Student: How does a nanobody grip a surface that mixes acidic, basic and greasy side chains? The target is a bacterial ribonuclease HII.

Target sequence: MNNKNKQHKHNCKFIVGIDEAGRGPLAGPVCVGAVGTKLKNKDEKLKILEGIKDSKKLSAKKREEWFKVLRENPEFECHHIFVSNEAIDKFGIRKAVIFGAEKVLEKFSRQPDLVLLDGSLYAPGKYNQETIIKGDEKIPLIAAGSIVAKVSRDRVMINMHQKYPEYCFNEHKGYGTKKHFEKIIKHGFCEIHRKTFCGSVVSLAKNG

Starting nanobody: EVQLVESGGGLVQAGGSLRLSCVASGITLSSYYTAWYRQPPGNERDWVATIRGGKTDYADSVKGRFTVSRDNAKNTLYLQMNSLEPEDTATYYCWDMQEQIWGQGTLVTVSS

Backbone model:
Amino acid sequence: MNNKNKQHKHNCKFIVGIDEAGRGPLAGPVCVGAVGTKLKNKDEKLKILEGIKDSKKLSAKKREEWFKVLRENPEFECHHIFVSNEAIDKFGIRKAVIFGAEKVLEKFSRQPDLVLLDGSLYAPGKYNQETIIKGDEKIPLIAAGSIVAKVSRDRVMINMHQKYPEYCFNEHKGYGTKKHFEKIIKHGFCEIHRKTFCGSVVSLAKNG
Amino acid sequence: EVQLVESGGGLVQAGGSLRLSCVASGITLSSYYTAWYRQPPGNERDWVATIRGGKTDYADSVKGRFTVSRDNAKNTLYLQMNSLEPEDTATYYCWDMQEQIWGQGTLVTVSS
């Protein structure tokens, strides 16, 4: 009863925005993030999402603030899925991300009426869907998905730093920075490295 | 609704043993990655042990003394702590990677 004023009623669609984080790193999982809400249509603009931006354009502090907004507002349903570095090595990053999109959609309490996906992502054919180039810059709900993915993945990499402090995962989040290359040369690979991504890393570090 | 609840902490003499439990509700601990961390008084949280797809791993400071295990039927993660030392005094937390949640912690105090 008391929450009826927070929900759009008649003719609302349940629409989900999806994006991933961590496609390029040399270590750690990839994360697919998704945010669902009721909208009149895909073009409706929500006041609560006003000012939301692609996760890469936000400071870590701002991303955490938006993540809190999304998680605490009952009008949003937020989910994420991690796909391990082992799965990435076995099946490739493209299949890993597509699998993540499928699995994150299965976490929703009901099948979405429309799925909006960033870039080259797609969902299983049973979903009504649109893939939007630079969707995280154009579509607030995709930007929300990008924030869920990025915050969730960054927290994992910070925790992995506590297990593998020699690689500085708290700083570069597994991306192929000069520091990360130097640590791989010094210490070798650890269990969360994507071995199929690292084939040229040693020769690049030796030449730099 | 999703939560992790740690128990089994308490006061123990050096050389003693304790078994910690972490009971999950709202999720299945058969998920990919769960871990124990600890926070000594006045210090940052440190990694202790991980169970990942049936494989276990331990911080150097606890290897040979601590054993992590999981009971899927009870949806429970365990930490068996033997040969306890005063340096093991901390609040112990379990963590689930998939849901990004921590338990409330259980205090372990090891007296000399």

Tutor: It has to suit each patch without burying unpartnered charges. All structures and effects here are computed by comparing predicted interfaces, and none is measured. Numbering runs sequentially along each chain, without an antibody scheme. Edits are always to the nanobody, and each mutant is compared with the parent sequence, the best design so far.

Student: The starting design has no reliable pose, so its residues have no known contacts. Does R52H, in CDR2, retain, exceed or fall short of its predicted binding?

Tutor: It falls short. The mutant is also unplaced, so contacts cannot explain why.

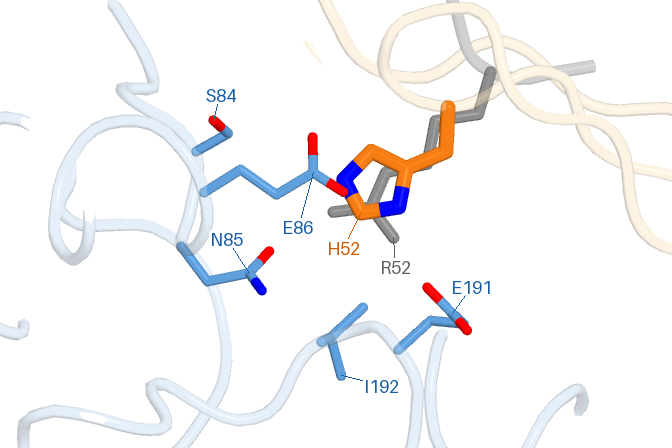
R52H near target N85, E86 and E191, with the old side chain gray, the new one orange and target residues blue. Each close-up shows one of several predicted models, with close polar atoms joined by dashes; the description keeps to bonds found in a majority of the models.

Student: Is predicted binding enhanced by Y33E+W95L+M97V, in CDR1 and CDR3?

Tutor: No, diminished. There is still no trustworthy pose, and the edits cannot be judged separately.

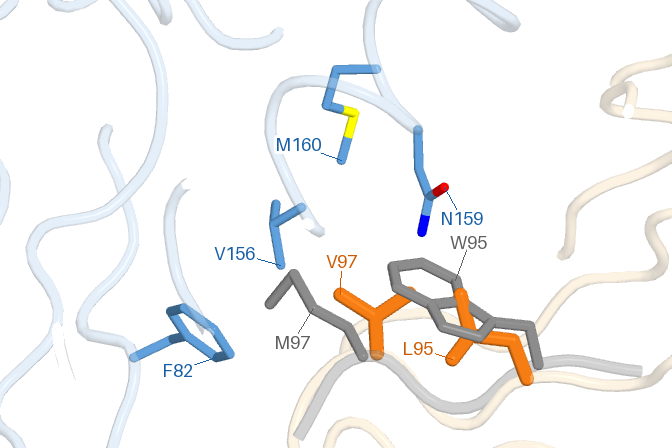
W95L and M97V near target F82, V156, N159 and M160.

Student: In which direction does Q100E, in CDR3, push predicted binding?

Tutor: Sharply upward, and a credible pose appears. E100 lies against target R155 and V156 and forms a salt bridge with R155. Glutamate is about glutamine's size, so the added charge probably anchors the loop. This becomes the parent sequence.

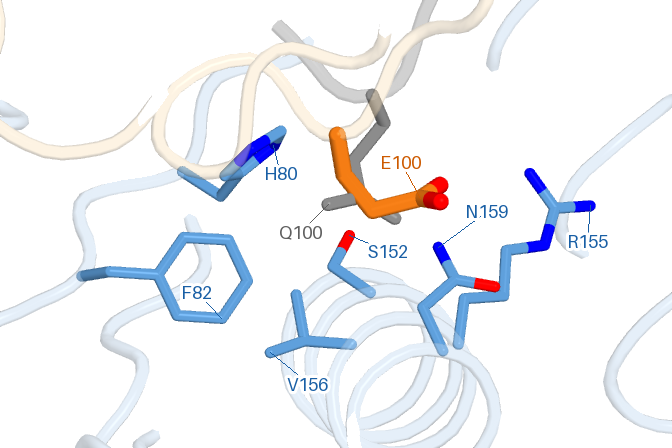
Q100E near target R155 and V156.

Student: D57 in CDR2 forms a salt bridge with target K163 but sits near the like-charged E191. How does D57Y compare in the predictions?

Tutor: It falls far short, and the pose is lost. Tyrosine removes the repulsion, but a bulky ring may fit poorly between those charged side chains.

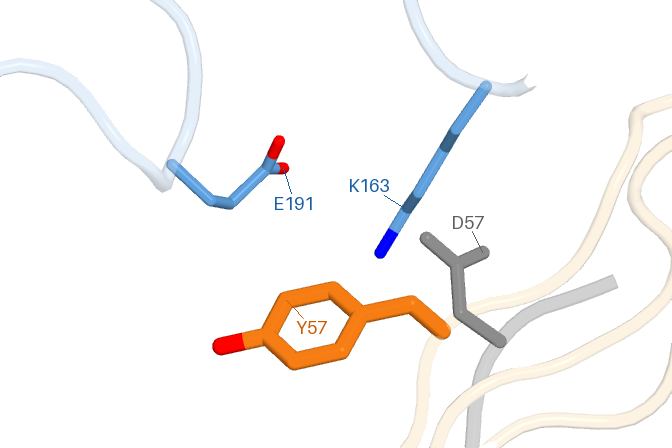
D57Y near target K163 and E191.

Student: Y33 rests on target M160, T50 in CDR2 grazes K163, and E100 pairs with R155. Does Y33P+T50S+E100F enhance predicted binding?

Tutor: No, it is greatly diminished, with no dependable pose. Phenylalanine cannot replace the salt bridge and proline may distort CDR1, though neither edit is isolated.

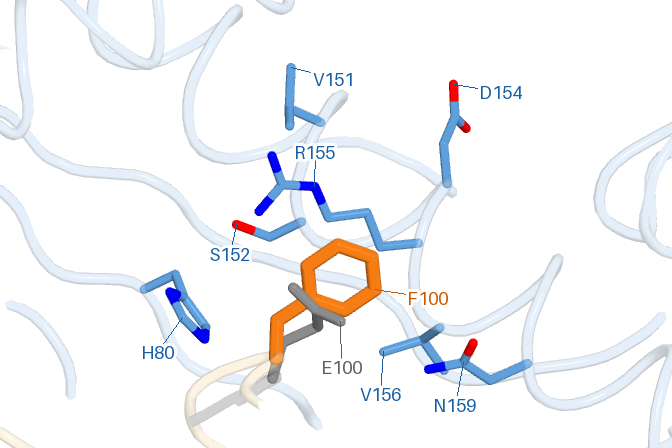
E100F, laid onto the earlier design's pose, near target S152, R155 and V156.

Student: Y33R+R52S+D57E alters the residues facing target M160 and K163, along with R52, which hydrogen-bonds to target N85 and pairs with E86. Which way does the prediction move?

Tutor: Far downward, again without a reliable pose. Putting a charge against methionine and removing E86's partner are both plausible causes, and the longer acid at 57 could contribute.

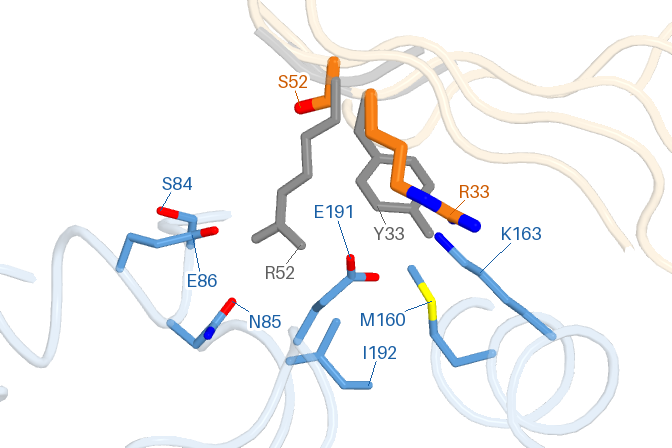
Y33R and R52S, laid onto the earlier design's pose, near target N85, E86 and M160.

Student: T50 only brushes target K163, and neighboring G53 makes no lasting contact. Does T50S+G53Y match the parent sequence's predicted binding?

Tutor: It exceeds it and becomes the parent sequence. S50 hydrogen-bonds to K163, while Y53 hydrogen-bonds to target S84 and leans on E86. Elsewhere, nanobody R45 gains a backbone hydrogen bond to target Q162, and nanobody E99 loses one to target H80. Either edit could account for the gain.

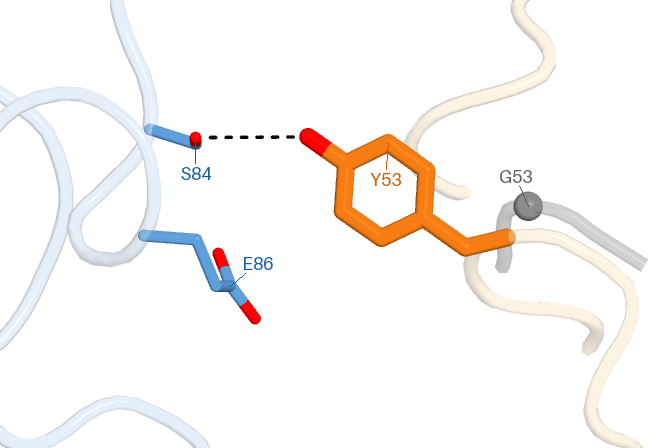
G53Y near target S84 and E86.

Student: R52 now bonds to target N85, pairs with E86, and lies against E191, hydrogen-bonding to its backbone. Does R52H enhance predicted binding here?

Tutor: No, it diminishes it. H52 manages only a hydrogen bond to E86. The R45 bond also goes, as does nanobody M97's contact with target P29. Shorter and mostly neutral, histidine apparently cannot replace arginine in this setting.

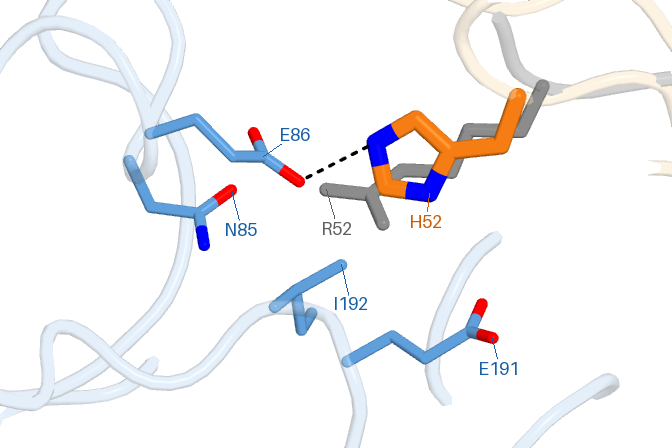
R52H near target N85, E86 and E191.

Student: S31 in CDR1 has no consistent target contact. Where does S31I+R52H push predicted binding?

Tutor: Far downward. H52 hydrogen-bonds to target E86 and touches E191, but the salt bridge and the N85 bond are gone. I31 stays off the target, so contacts do not explain the size of the drop.

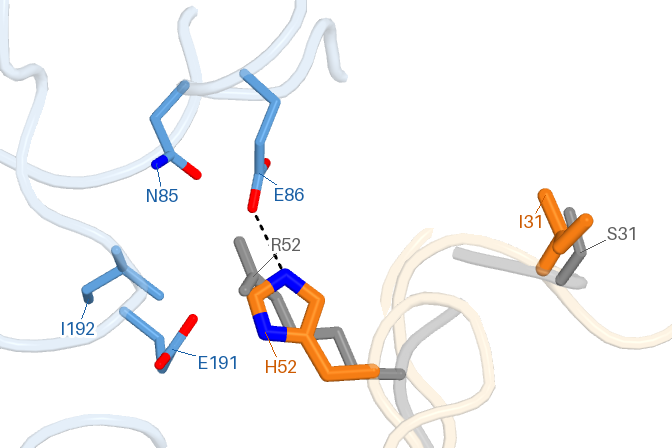
S31I and R52H, with target N85, E86 and E191.

Student: Y33 covers target M160. Q98 in CDR3 lies on target F82, hydrogen-bonds to its backbone, and makes a backbone bond with H80. How does Y33P+Q98N compare in predicted binding?

Tutor: It falls far short and has no convincing pose. Asparagine may be too short to reach that target strand, or proline may be responsible, since both mutants carrying it lose their pose.

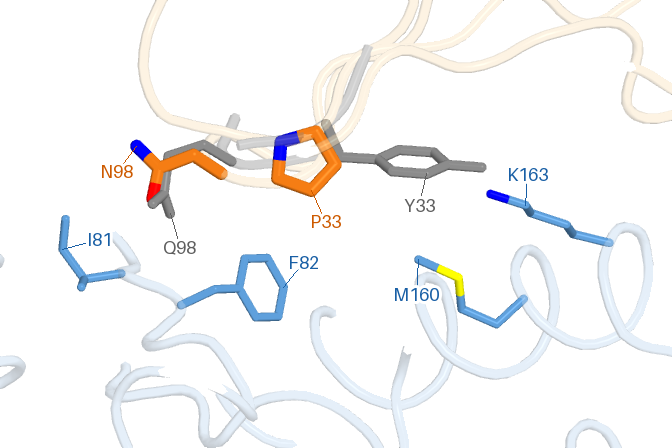
Y33P and Q98N near target I81, F82 and M160.

Student: T34 in CDR1 makes no stable contact, R52 engages target N85, E86 and E191, and Y53 meets S84 and E86. Is predicted binding enhanced by T34V+R52H+Y53R?

Tutor: Yes, enhanced, making this the parent sequence. R53 takes over the salt bridge with E86, and H52 hydrogen-bonds to both E86 and E191. V34 stays off the target. Nanobody Y32 now bonds to and leans on E86, and Y37 settles against target N159, although the R45 bond is lost. Histidine may work now because a neighbor supplies the positive charge, but no edit can be credited alone.

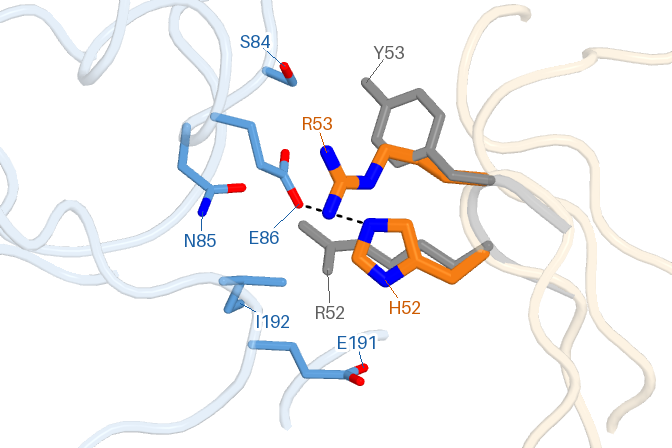
R52H and Y53R near target S84, E86 and E191.

Student: D57 still pairs with target K163, close to E191. Which way does D57Q push predicted binding?

Tutor: Nowhere; it stays about level, so D57 is kept. Q57 hydrogen-bonds to both residues. Losing the salt bridge is probably offset by the new bonds and by relief from repulsion, which suggests that charge is optional here.

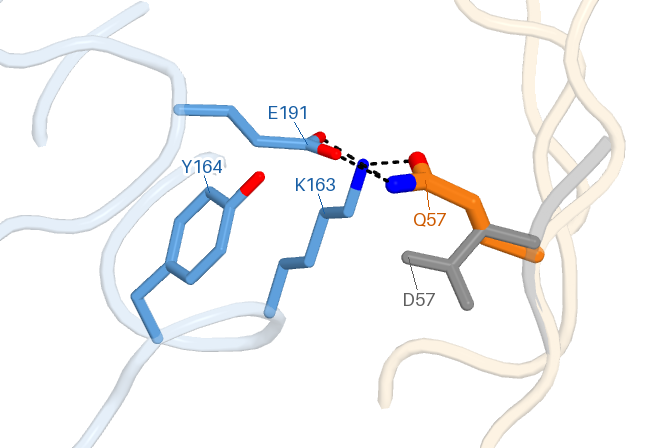
D57Q near target K163 and E191.

Student: S50 bonds to target K163, H52 to E86 and E191, and R53 pairs with E86. Does S50T+H52T+R53S retain the predicted binding?

Tutor: It falls far short. T50 only grazes K163, and T52 and S53 lose hold of the target, probably being too short to reach the glutamates. A new contact between nanobody Q98 and target I81 does not compensate.

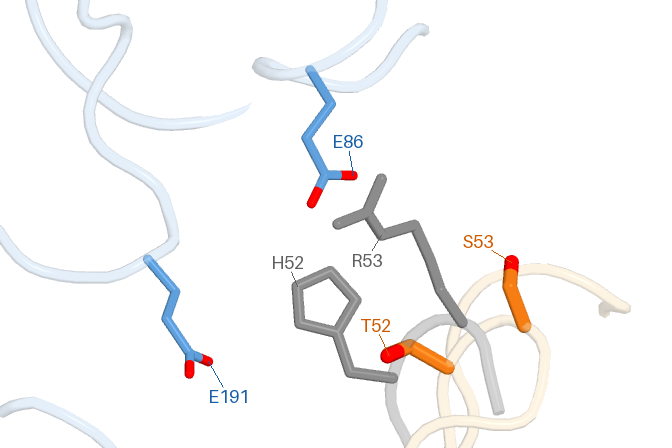
H52T and R53S near target E86 and E191.

Student: R53, D57 and CDR3's E99 form salt bridges with target E86, K163 and K107, respectively. Does R53N+D57F+E99W enhance predicted binding?

Tutor: No, it is greatly diminished, and the pose dissolves. All those charge pairs are removed together. The ring at 57 is a suspect, given D57Y, but the blame cannot be divided.

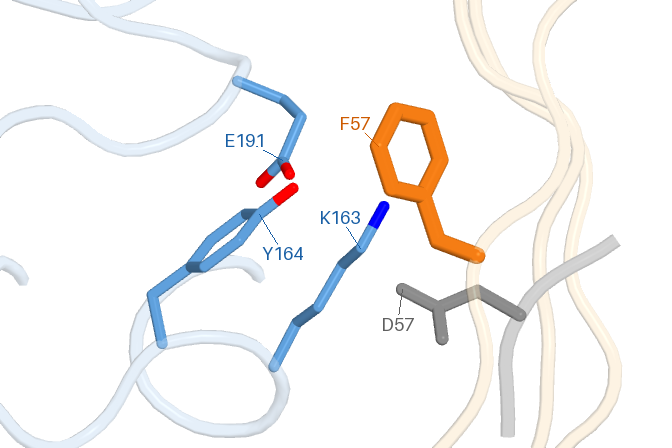
D57F near target K163, Y164 and E191.

Student: Y32 in CDR1 lies on target S84 and E86 and hydrogen-bonds to E86, while S50 bonds to K163. In which direction does Y32F+S50T push predicted binding?

Tutor: Downward. F32 touches only S84, T50 merely skims K163, and R53 loses its contact and salt bridge with E86. The tyrosine hydroxyl may help hold E86 in place, though the threonine could also contribute.

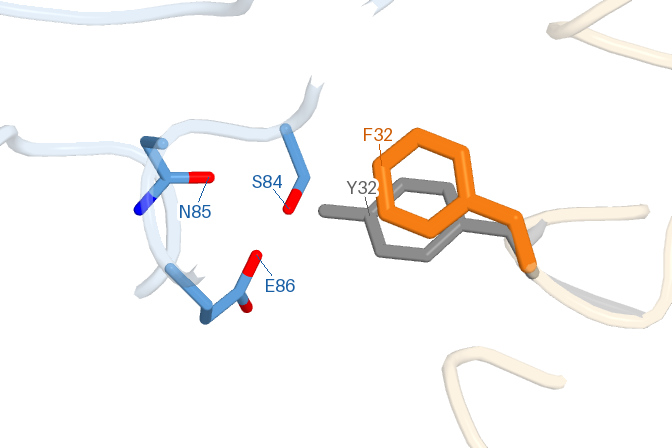
Y32F near target S84, N85 and E86.

Student: Which design is best overall?

Tutor: The one carrying T34V+T50S+R52H+G53R+Q100E relative to the start. Its predicted binding is far better, and its interface is modelled with confidence.

Final sequence: EVQLVESGGGLVQAGGSLRLSCVASGITLSSYYVAWYRQPPGNERDWVASIHRGKTDYADSVKGRFTVSRDNAKNTLYLQMNSLEPEDTATYYCWDMQEEIWGQGTLVTVSS

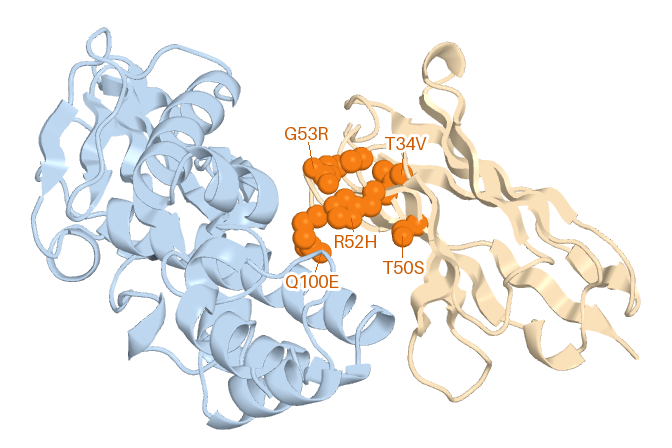
The final complex, with the target pale blue, the nanobody pale orange and side chains differing from the start as orange spheres.

Student: What does this target want from a binder?

Tutor: The predictions favor charged and polar partners around a hydrophobic center. The clearest evidence is for glutamate at nanobody position 100, facing target R155, while E99 pairs with target K107. Target E86 and E191 suit hydrogen-bond donors with a positive charge among them, here nanobody Y32, H52 and R53. Target K163 suits serine at 50 and aspartate or glutamine at 57.

In the center, nanobody Y33, W95 and M97 cover target F82, V156 and M160, and Q98 bonds to the target strand. Framework Y37, W47 and W102 rest along target N159, Q162 and K163. These roles come mainly from the modelled contacts, without single edits to confirm them.

The predictions argue against aromatic rings at 57 and histidine at 52 without a positive neighbor. Less certainly, because the edits come in groups, they disfavor proline or charge at 33, threonine at 50, short side chains at both 52 and 53, and losing the hydroxyl at 32.